Changing a minibinder against NinB, candidate by candidate

The target is the NinB protein, possibly a single domain of it: MIKFNLTRMNLPLLITKLKELDFSKVWKVQVTERKPIRNLSQNDLYWAILEGISDHLGYTKDEIHELLKYKYLKYAKEVAGQPVVVVPSTSDLDTKQFAEYIENVLSFANEYGCSFQDGLPQHQAH

The starting binder is: MPDELTPEFKRYVERLIARTDSTMARFAQLLIDQLAELPDPDSPEYRAMIRMLVRAAARLEAEIAQ

Predicted structure:
């Protein structure tokens, strides 16, 4: 797999690399915007863990995300005199709270036999 | 497709769990437990977990059929 940090100045190099591909095959090309680093450290780790759980259990990352938020983050509050369960967004957590949540998510992964260094899911081996 | 965890649907899934010994069986039990804690069957979270449980049951049936 080719990973390339594209800029205006290096576009000709990417074109050269693409021309060198074996066109007897069909290739998939994906282009995504790079994001600021400080948000990537915890958030990228969380979604990487969820991808592993998702692949292991055979559910989407979003389904696993909703389940884990409910399991570990739900709380009750009163709305118009009635108790209501609220499930916050992970974006509402500060750095310490998010680290604690990630530790719970790792414990969940271990309980269901999912490890990032385990052969499962083998599709994510480098 | 059920839209809540009725006693009948719960018993059905519990019978599938009892006939299997797999990670999916343990996960199905987790979903049952979480659904019992969620008070609003119309919430998006409840409905998502019901859909997950329906799929878990289908996988357990496939495991039994093997």
């Amino acid at each position: 797999m080719i990973k390339f940090n594209l800029t205006r100045m290096n576009l000709p190099l990417l074109i050269t690399k693409l021309k060198e591909l074996d066109f007897s095959k069909v290739w998939k090309v994906q282009v995504t915007e790079r994001k600021p680093i400080r948000n990537l450290s915890q958030n990228d780790l969380y979604w990487a863990i969820l991808e592993g759980i998702s692949d292991h259990l055979g559910y989407t990352k979003d389904e696993i995300h909703e389940l884990l938020k409910y399991k570990y983050l739900k709380y009750a509050k009163e709305v118009a005199g009635q108790p209501v369960v609220v499930v916050p967004s992970t974006s509402d957590l500060d750095t310490k709270q998010f680290a604690e949540y990630i530790e719970n998510v790792l414990s969940f992964a271990n309980e269901y036999g999912c490890s990032f260094q385990d052969g499962l899911p083998q599709h994510q081996a480098h | 497709m059920p839209d809540e965890l009725t006693p009948e649907f719960k018993r059905y899934v519990e019978r599938l769990i009892a006939r299997t010994d797999s990670t999916m069986a343990r996960f199905a039990q987790l979903l049952i437990d979480q659904l019992a804690e969620l008070p609003d069957p119309d919430s998006p979270e409840y409905r998502a977990m019901i859909r997950m449980l329906v799929r878990a049951a289908a996988r357990l049936e496939a495991e039994i059929a093997q």

Every structure described here, and every gain, loss or tie in binding, is a computed estimate rather than a measurement.

Against the target, R26I/E37K makes for a far worse predicted binder than the starting design, with no reliable bound structure. In the binder's second helix, Arg26 originally hydrogen-bonds to the backbone of target Glu111, while Glu37 forms a salt bridge with target Lys74. Isoleucine cannot make that hydrogen bond, and lysine may repel Lys74. Either could be responsible, and the starting design remains the running best.

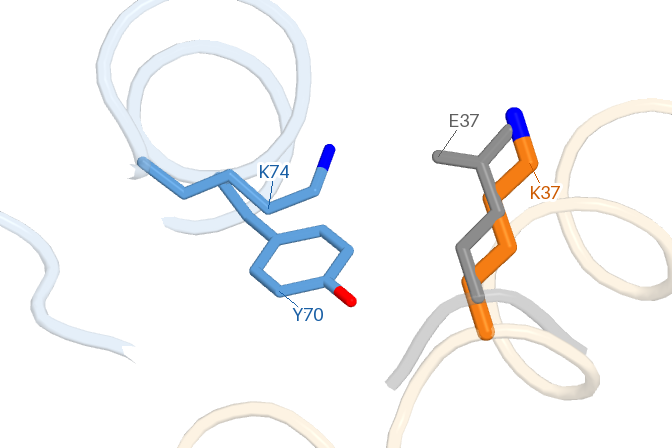
E37K near target Tyr70 and Lys74, with the old side chain in gray, the new one in orange and target residues in blue. Throughout, dashed lines are the polar contacts of just the one model drawn; a bond that most other predictions lack is treated as absent in the text.

Relative to the running best, E37L/L38I gives a roughly equivalent predicted binder. Binder Leu37 gives up the salt bridge but keeps a backbone hydrogen bond to target Tyr70. In the adjoining loop, Ile38 still rests against Tyr70 but loses its own backbone bond. The bridge from position 37 thus looks dispensable, though neither change is kept.

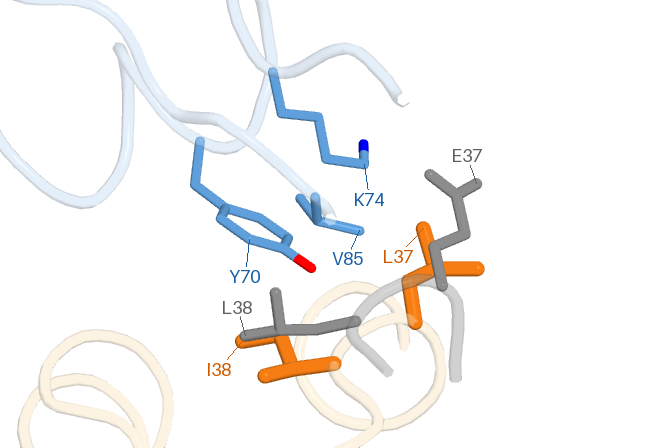
E37L/L38I with target Tyr70, Lys74 and Val85.

The next candidate is M24L/R55M, and the computed verdict is destabilizing for binding. Binder Met24 only grazes target Leu57 and Tyr59, and leucine makes no lasting contact. In the third helix, Met55 still meets Tyr59 but lacks the arginine's salt bridge to target Glu63 and hydrogen bond to the Gly58 backbone. Backbone bonds to target Tyr70 also vanish, so the cost may be spread out.

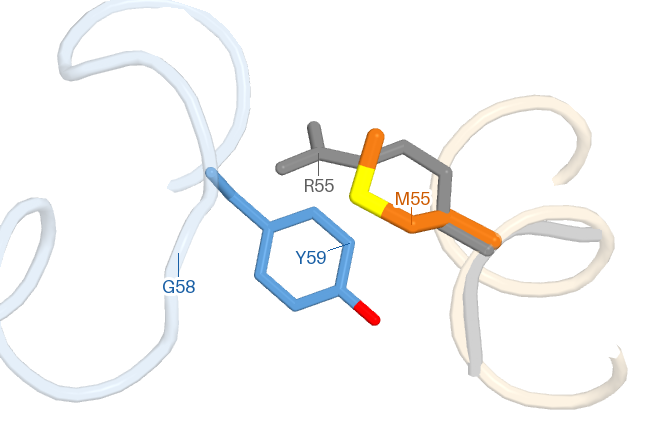
R55M with target Gly58 and Tyr59, the old binder laid onto the new pose.

Under R26A/A56N, predicted affinity goes down. Binder Ala26 cannot hydrogen-bond to target Glu111 as arginine does, and merely brushes Tyr112. Binder Asn56 bonds to target Tyr59 through its side chain, where alanine uses its backbone. Losing the Glu111 bond is a plausible cost, but the two changes cannot be separated.

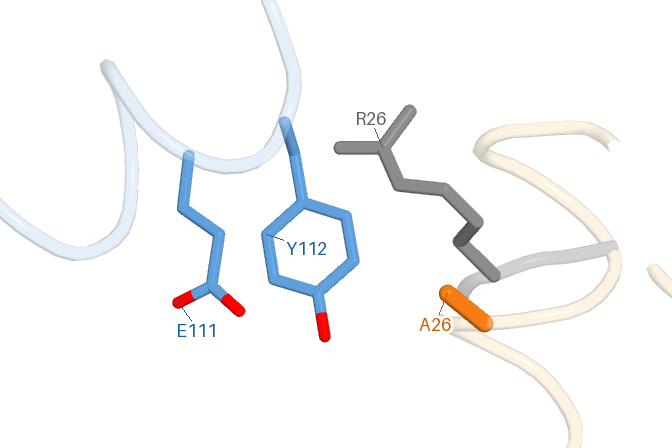
R26A with target Glu111 and Tyr112.

L31M/R59E yields a worse binder in the prediction. Binder Leu31 sits against target Leu67, which methionine hardly reaches. Binder Arg59, in the third helix, hydrogen-bonds to the backbone of target Leu57 and Gly58, whereas glutamate makes no persistent contact. Backbone carbonyls need a hydrogen-bond donor, which probably makes a carboxylate a poor replacement.

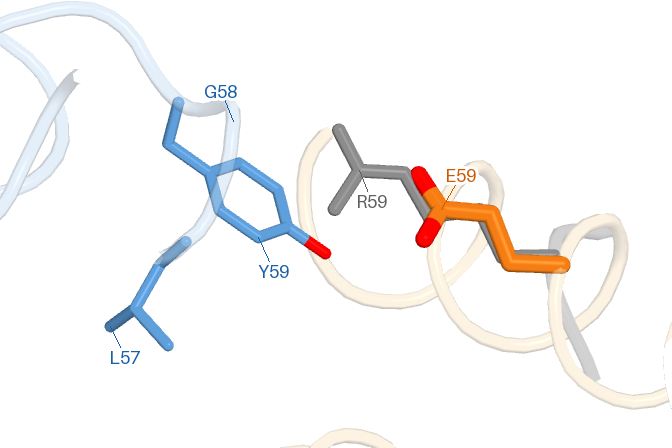
R59E with target Leu57, Gly58 and Tyr59.

Against the target, Q34E/E37G makes for a better predicted binder. Gln34, in the binder's second helix, lies against target Tyr70 and Lys71. Glutamate is similar in size but negative, and it forms salt bridges with both target Lys71 and Lys74, plus a backbone hydrogen bond to Tyr70. Binder Gly37 retains only a faint contact with Tyr70. An acid seems better placed at 34, where it reaches both lysines, although glycine may contribute too. This candidate becomes the running best.

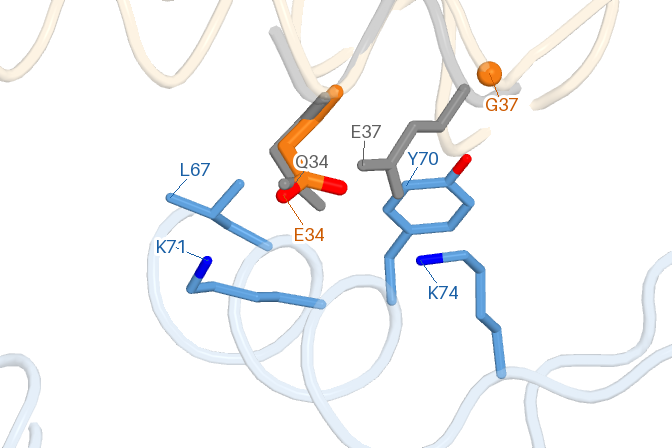
Q34E/E37G with target Leu67, Tyr70, Lys71 and Lys74.

Compared with that new running best, L30Y is predicted to bind about equally well. Binder Leu30, in the second helix, nestles against target Lys71, Phe108 and Tyr112. Tyrosine trades Phe108 for Leu67, while binder Glu34 loses its bridge to Lys71. The site apparently accepts a larger side chain without rewarding it, so leucine stays.

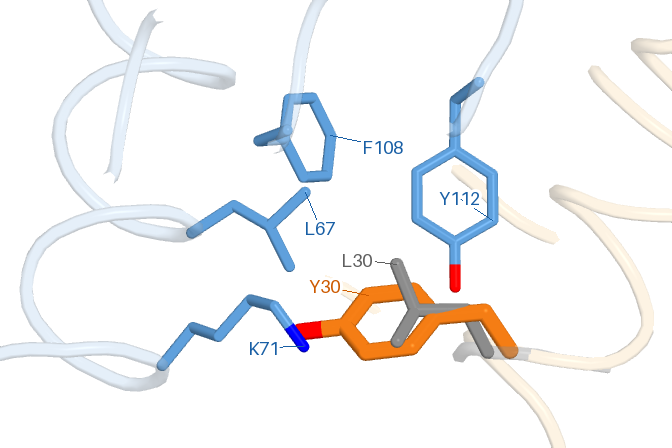
L30Y with target Leu67, Lys71, Phe108 and Tyr112.

For L30V, the computed verdict is strongly destabilizing, and no trustworthy complex emerges. Valine is shorter than leucine and less favorable in a helix. Since tyrosine is tolerated, binder position 30 probably needs enough length to reach the target's aromatic rings.

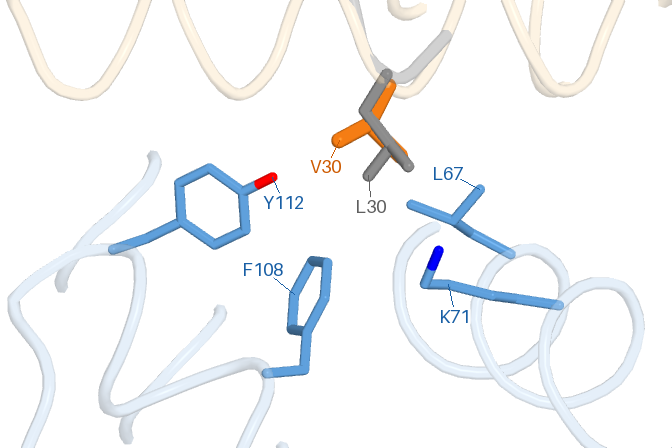
L30V with target Leu67, Lys71, Phe108 and Tyr112.

Under F27Y/E34R, predicted affinity falls sharply and the binder finds no convincing placement. Phe27, in its second helix, fills a hydrophobic site lined by target Leu57, Tyr59, Leu67, Phe108 and Tyr112, where an added hydroxyl may be hard to bury. Binder Arg34 would also face two target lysines with a like charge. Either change might suffice.

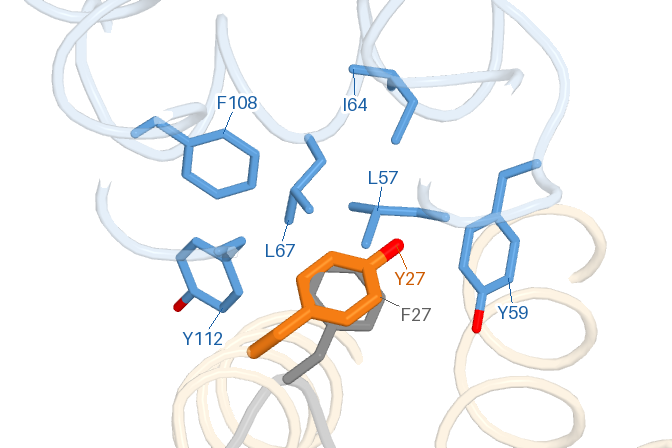
F27Y with target Leu57, Tyr59, Ile64, Leu67, Phe108 and Tyr112.

M52Y gives a far worse predicted binder. Like methionine, tyrosine at this third-helix position contacts target Tyr59 and Glu63 and keeps a backbone hydrogen bond to Tyr59, so its own contacts do not explain the drop. Binder Leu31 and Met49 both lose target Leu67, however, suggesting that the rigid ring disturbs nearby packing.

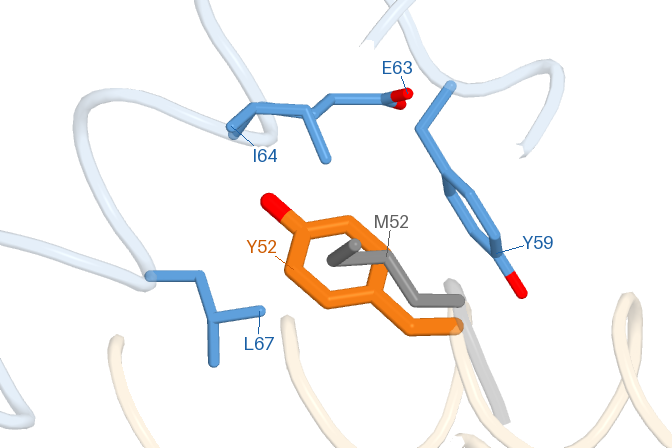
M52Y with target Tyr59, Glu63, Ile64 and Leu67.

Against the target, M49L/A56S makes for a worse predicted binder. Met49, in the binder's third helix, spans target Leu67 and Tyr70, but leucine reaches only Leu67. Binder Ser56 swaps alanine's backbone bond to target Tyr59 for a side-chain bond, and binder Met52 loses its own backbone bond there. Methionine's reach may matter, though both polar replacements at 56 also appear in weaker candidates.

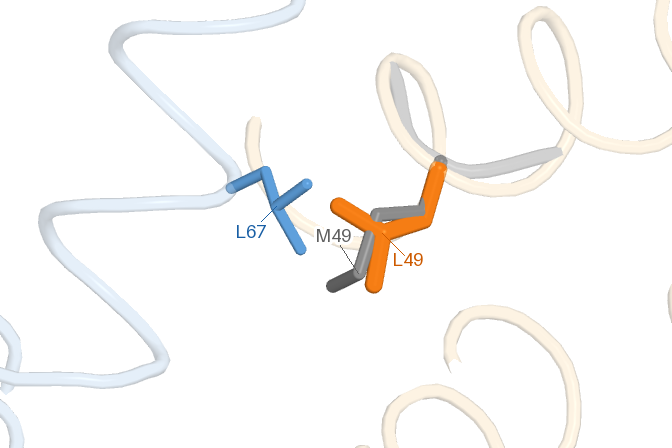
M49L with target Leu67, the old binder laid onto the new pose.

Relative to the running best, E34A/R59M is predicted to be a much poorer binder, without a dependable bound structure. Binder Ala34 cannot bridge to target Lys71 and Lys74, and binder Met59 has no side-chain donor for the backbone of target Leu57 and Gly58. The pair probably removes two separate polar anchors.

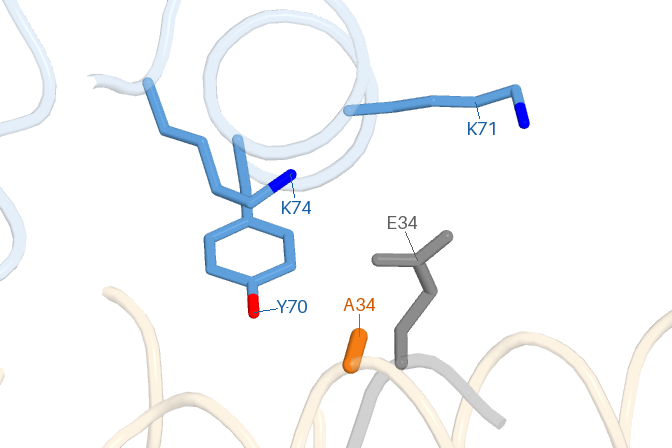
E34A with target Tyr70, Lys71 and Lys74.

With F27E/M49T, the computed verdict is strongly destabilizing, and the binder's placement is uncertain. Glutamate would put a charge into the hydrophobic site that binder Phe27 fills. Threonine is probably too short to span target Leu67 and Tyr70 as binder Met49 does. Their shares of the loss are unknown.

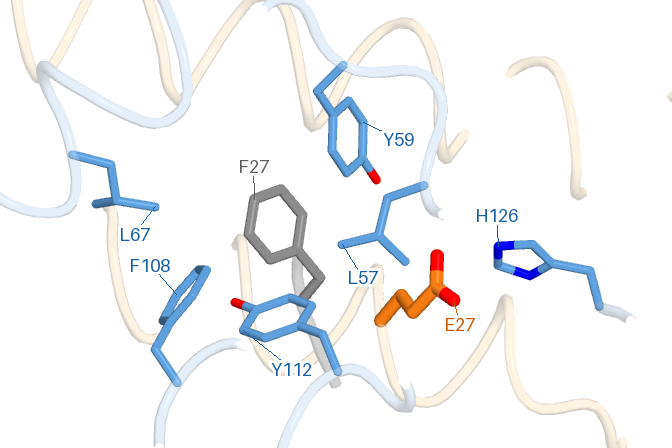
F27E with target Leu57, Tyr59, Leu67, Phe108, Tyr112 and His126.

Under T23I/L38Q, predicted affinity rises sharply. In the binder's second helix, Ile23 lies against target Tyr112 as threonine does, but offers the ring a larger, wholly nonpolar surface. In the loop, Gln38 gives up leucine's contact with target Tyr70. Binder Pro39 and Glu45 now meet that ring, and binder Ala48 gains target Glu66. Better hydrophobic packing, a resettled loop or both could explain the gain. Both changes enter the running best.

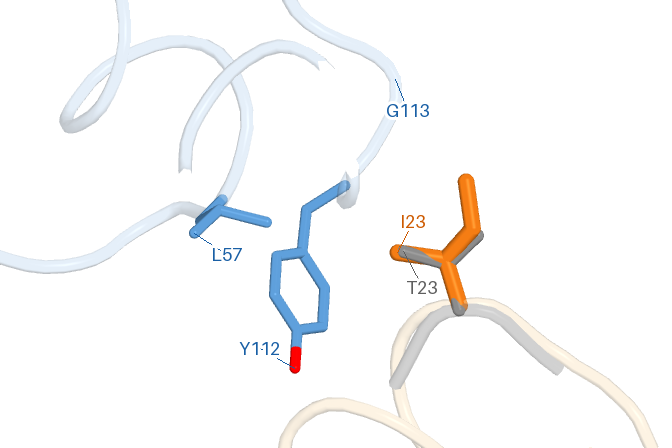
T23I with target Leu57, Tyr112 and Gly113.

L30A/G37N produces a far worse predicted binder. Binder Ala30 loses target Lys71 and Phe108 and scarcely meets Tyr112, while Asn37, like glycine, only skims target Tyr70. Several contacts elsewhere disappear too. Given the result with valine, shortening position 30 is the likelier cause.

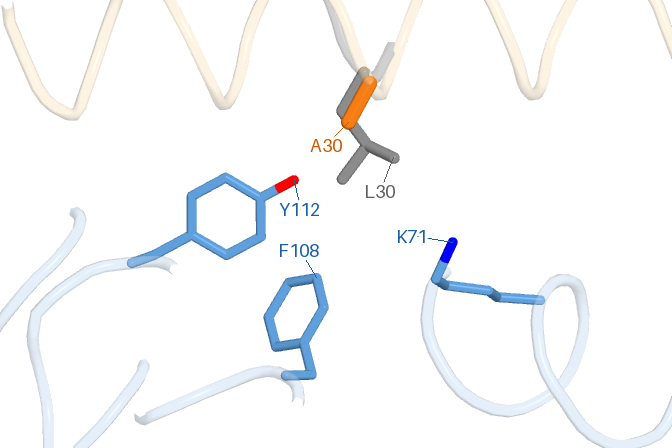
L30A with target Lys71, Phe108 and Tyr112.

Against the target, M24E makes for a better predicted binder. Where methionine in the binder's second helix hardly engages target Tyr59, glutamate both leans on it and hydrogen-bonds to it, as suits a carboxylate near a tyrosine hydroxyl. Binder Arg59 also gains contact with that tyrosine. These additions apparently outweigh the loss of binder Met52's backbone bond to Tyr59 and binder Arg55's bridge to target Glu63. The change is carried forward.

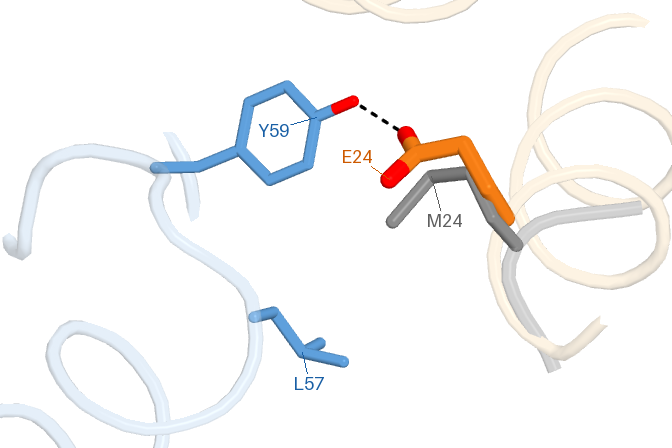
M24E with target Leu57 and Tyr59.

Relative to the running best, R26K/R51A gives a comparable predicted binder. Binder Lys26 keeps the hydrogen bond to the backbone of target Glu111, adds a salt bridge to that residue and touches Tyr112. In the third helix, Ala51 loses arginine's bridge to target Glu63, but binder Arg55 takes it over. The positive residues seem able to cover for one another, and neither change is adopted.

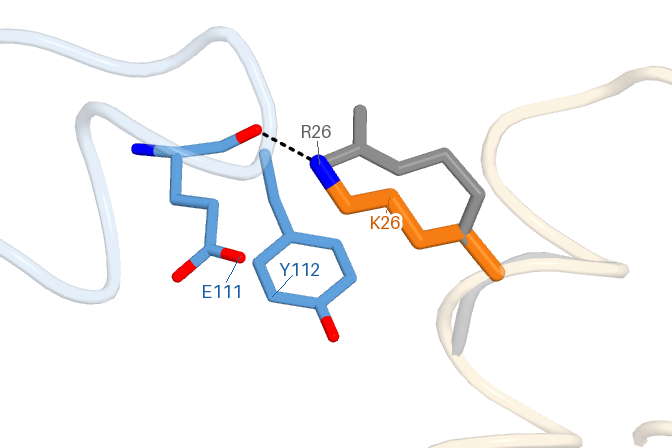
R26K with target Glu111 and Tyr112, the old binder laid onto the new pose.

For E34R/P44Q, the computed verdict is strongly destabilizing, with no credible complex. Binder Pro44, in the third helix, rests against target Glu66, and replacing it could alter the local backbone. The stronger suspect is binder Arg34, which would turn attraction to target Lys71 and Lys74 into repulsion.

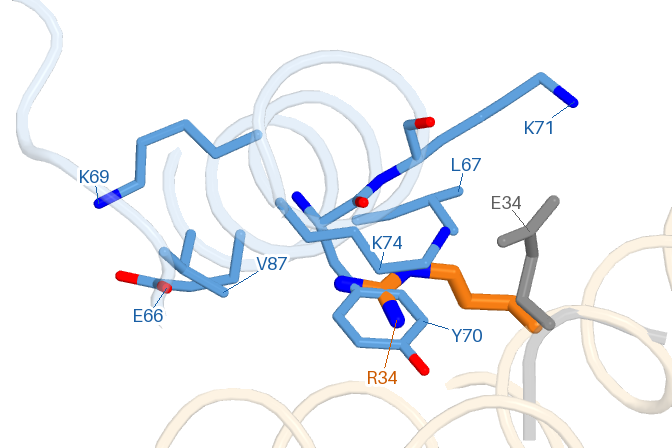
E34R with target Tyr70, Lys71, Lys74 and their neighbors, the variant laid onto the earlier design's pose.

Under L31I/E34K, predicted affinity drops steeply, and the binding arrangement is again unresolved. Isoleucine's branching may fit target Leu67 less well than binder Leu31 does, while binder Lys34 brings another positive charge to the target's lysine pair. Every candidate that replaces Glu34 fares far worse, although each also carries a second change.

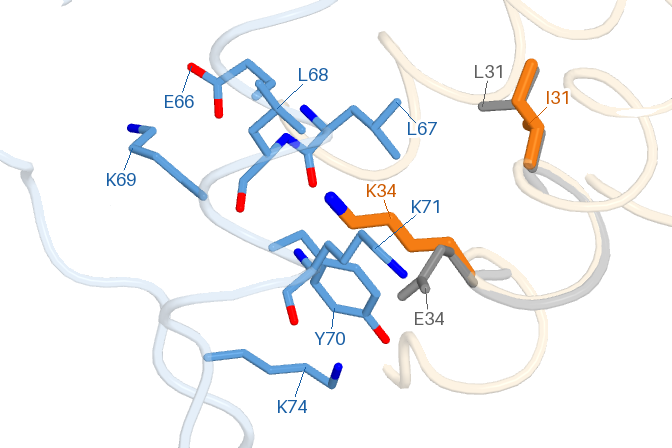
L31I/E34K with target Leu67, Tyr70, Lys71, Lys74 and their neighbors, the variant laid onto the earlier design's pose.

The best design overall carries T23I/M24E/Q34E/E37G/L38Q. It is predicted to bind far better than the starting design, and its interface is modelled with confidence.

Its sequence is: MPDELTPEFKRYVERLIARTDSIEARFAQLLIDELAGQPDPDSPEYRAMIRMLVRAAARLEAEIAQ

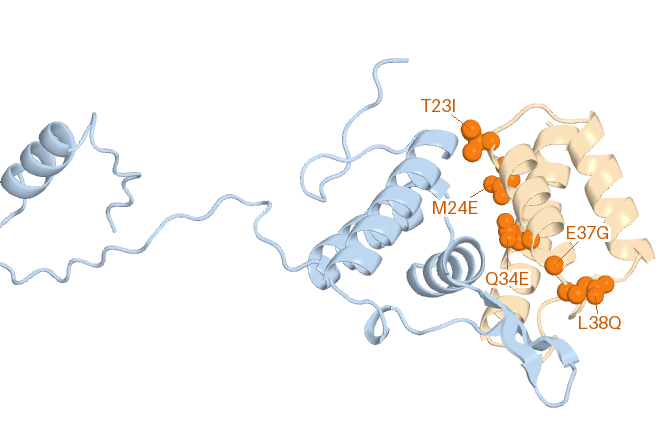
The whole final complex, with the target in pale blue, the binder in pale orange and the side chains that differ from the start as orange spheres.

The predictions favor a hydrophobic center on the binder's second and third helices. Phe27 fills the site formed by target Leu57, Tyr59, Leu67, Phe108 and Tyr112. Binder position 30 needs a long side chain such as leucine or tyrosine, and Ile23 covers target Tyr112. Binder Leu31, Met49 and Met52 gather around target Leu67.

Around that center, the predictions favor matched polar groups. Binder Glu34 pairs with target Lys71 and Lys74, and binder Glu24 bonds to target Tyr59. Arginine or lysine at binder position 26 and arginine at 59 supply donors to the target's backbone, while an arginine at 51 or 55 pairs with target Glu63. Binder positions 37 and 38 need little direct contact.

The clearest things to avoid, each computed as a single change, are valine at binder position 30 and tyrosine at 52. Paired changes also argue against alanine at 30, polar groups at 27 or 56, losing the donors at 26 or 59, and a positive charge facing the target's two lysines.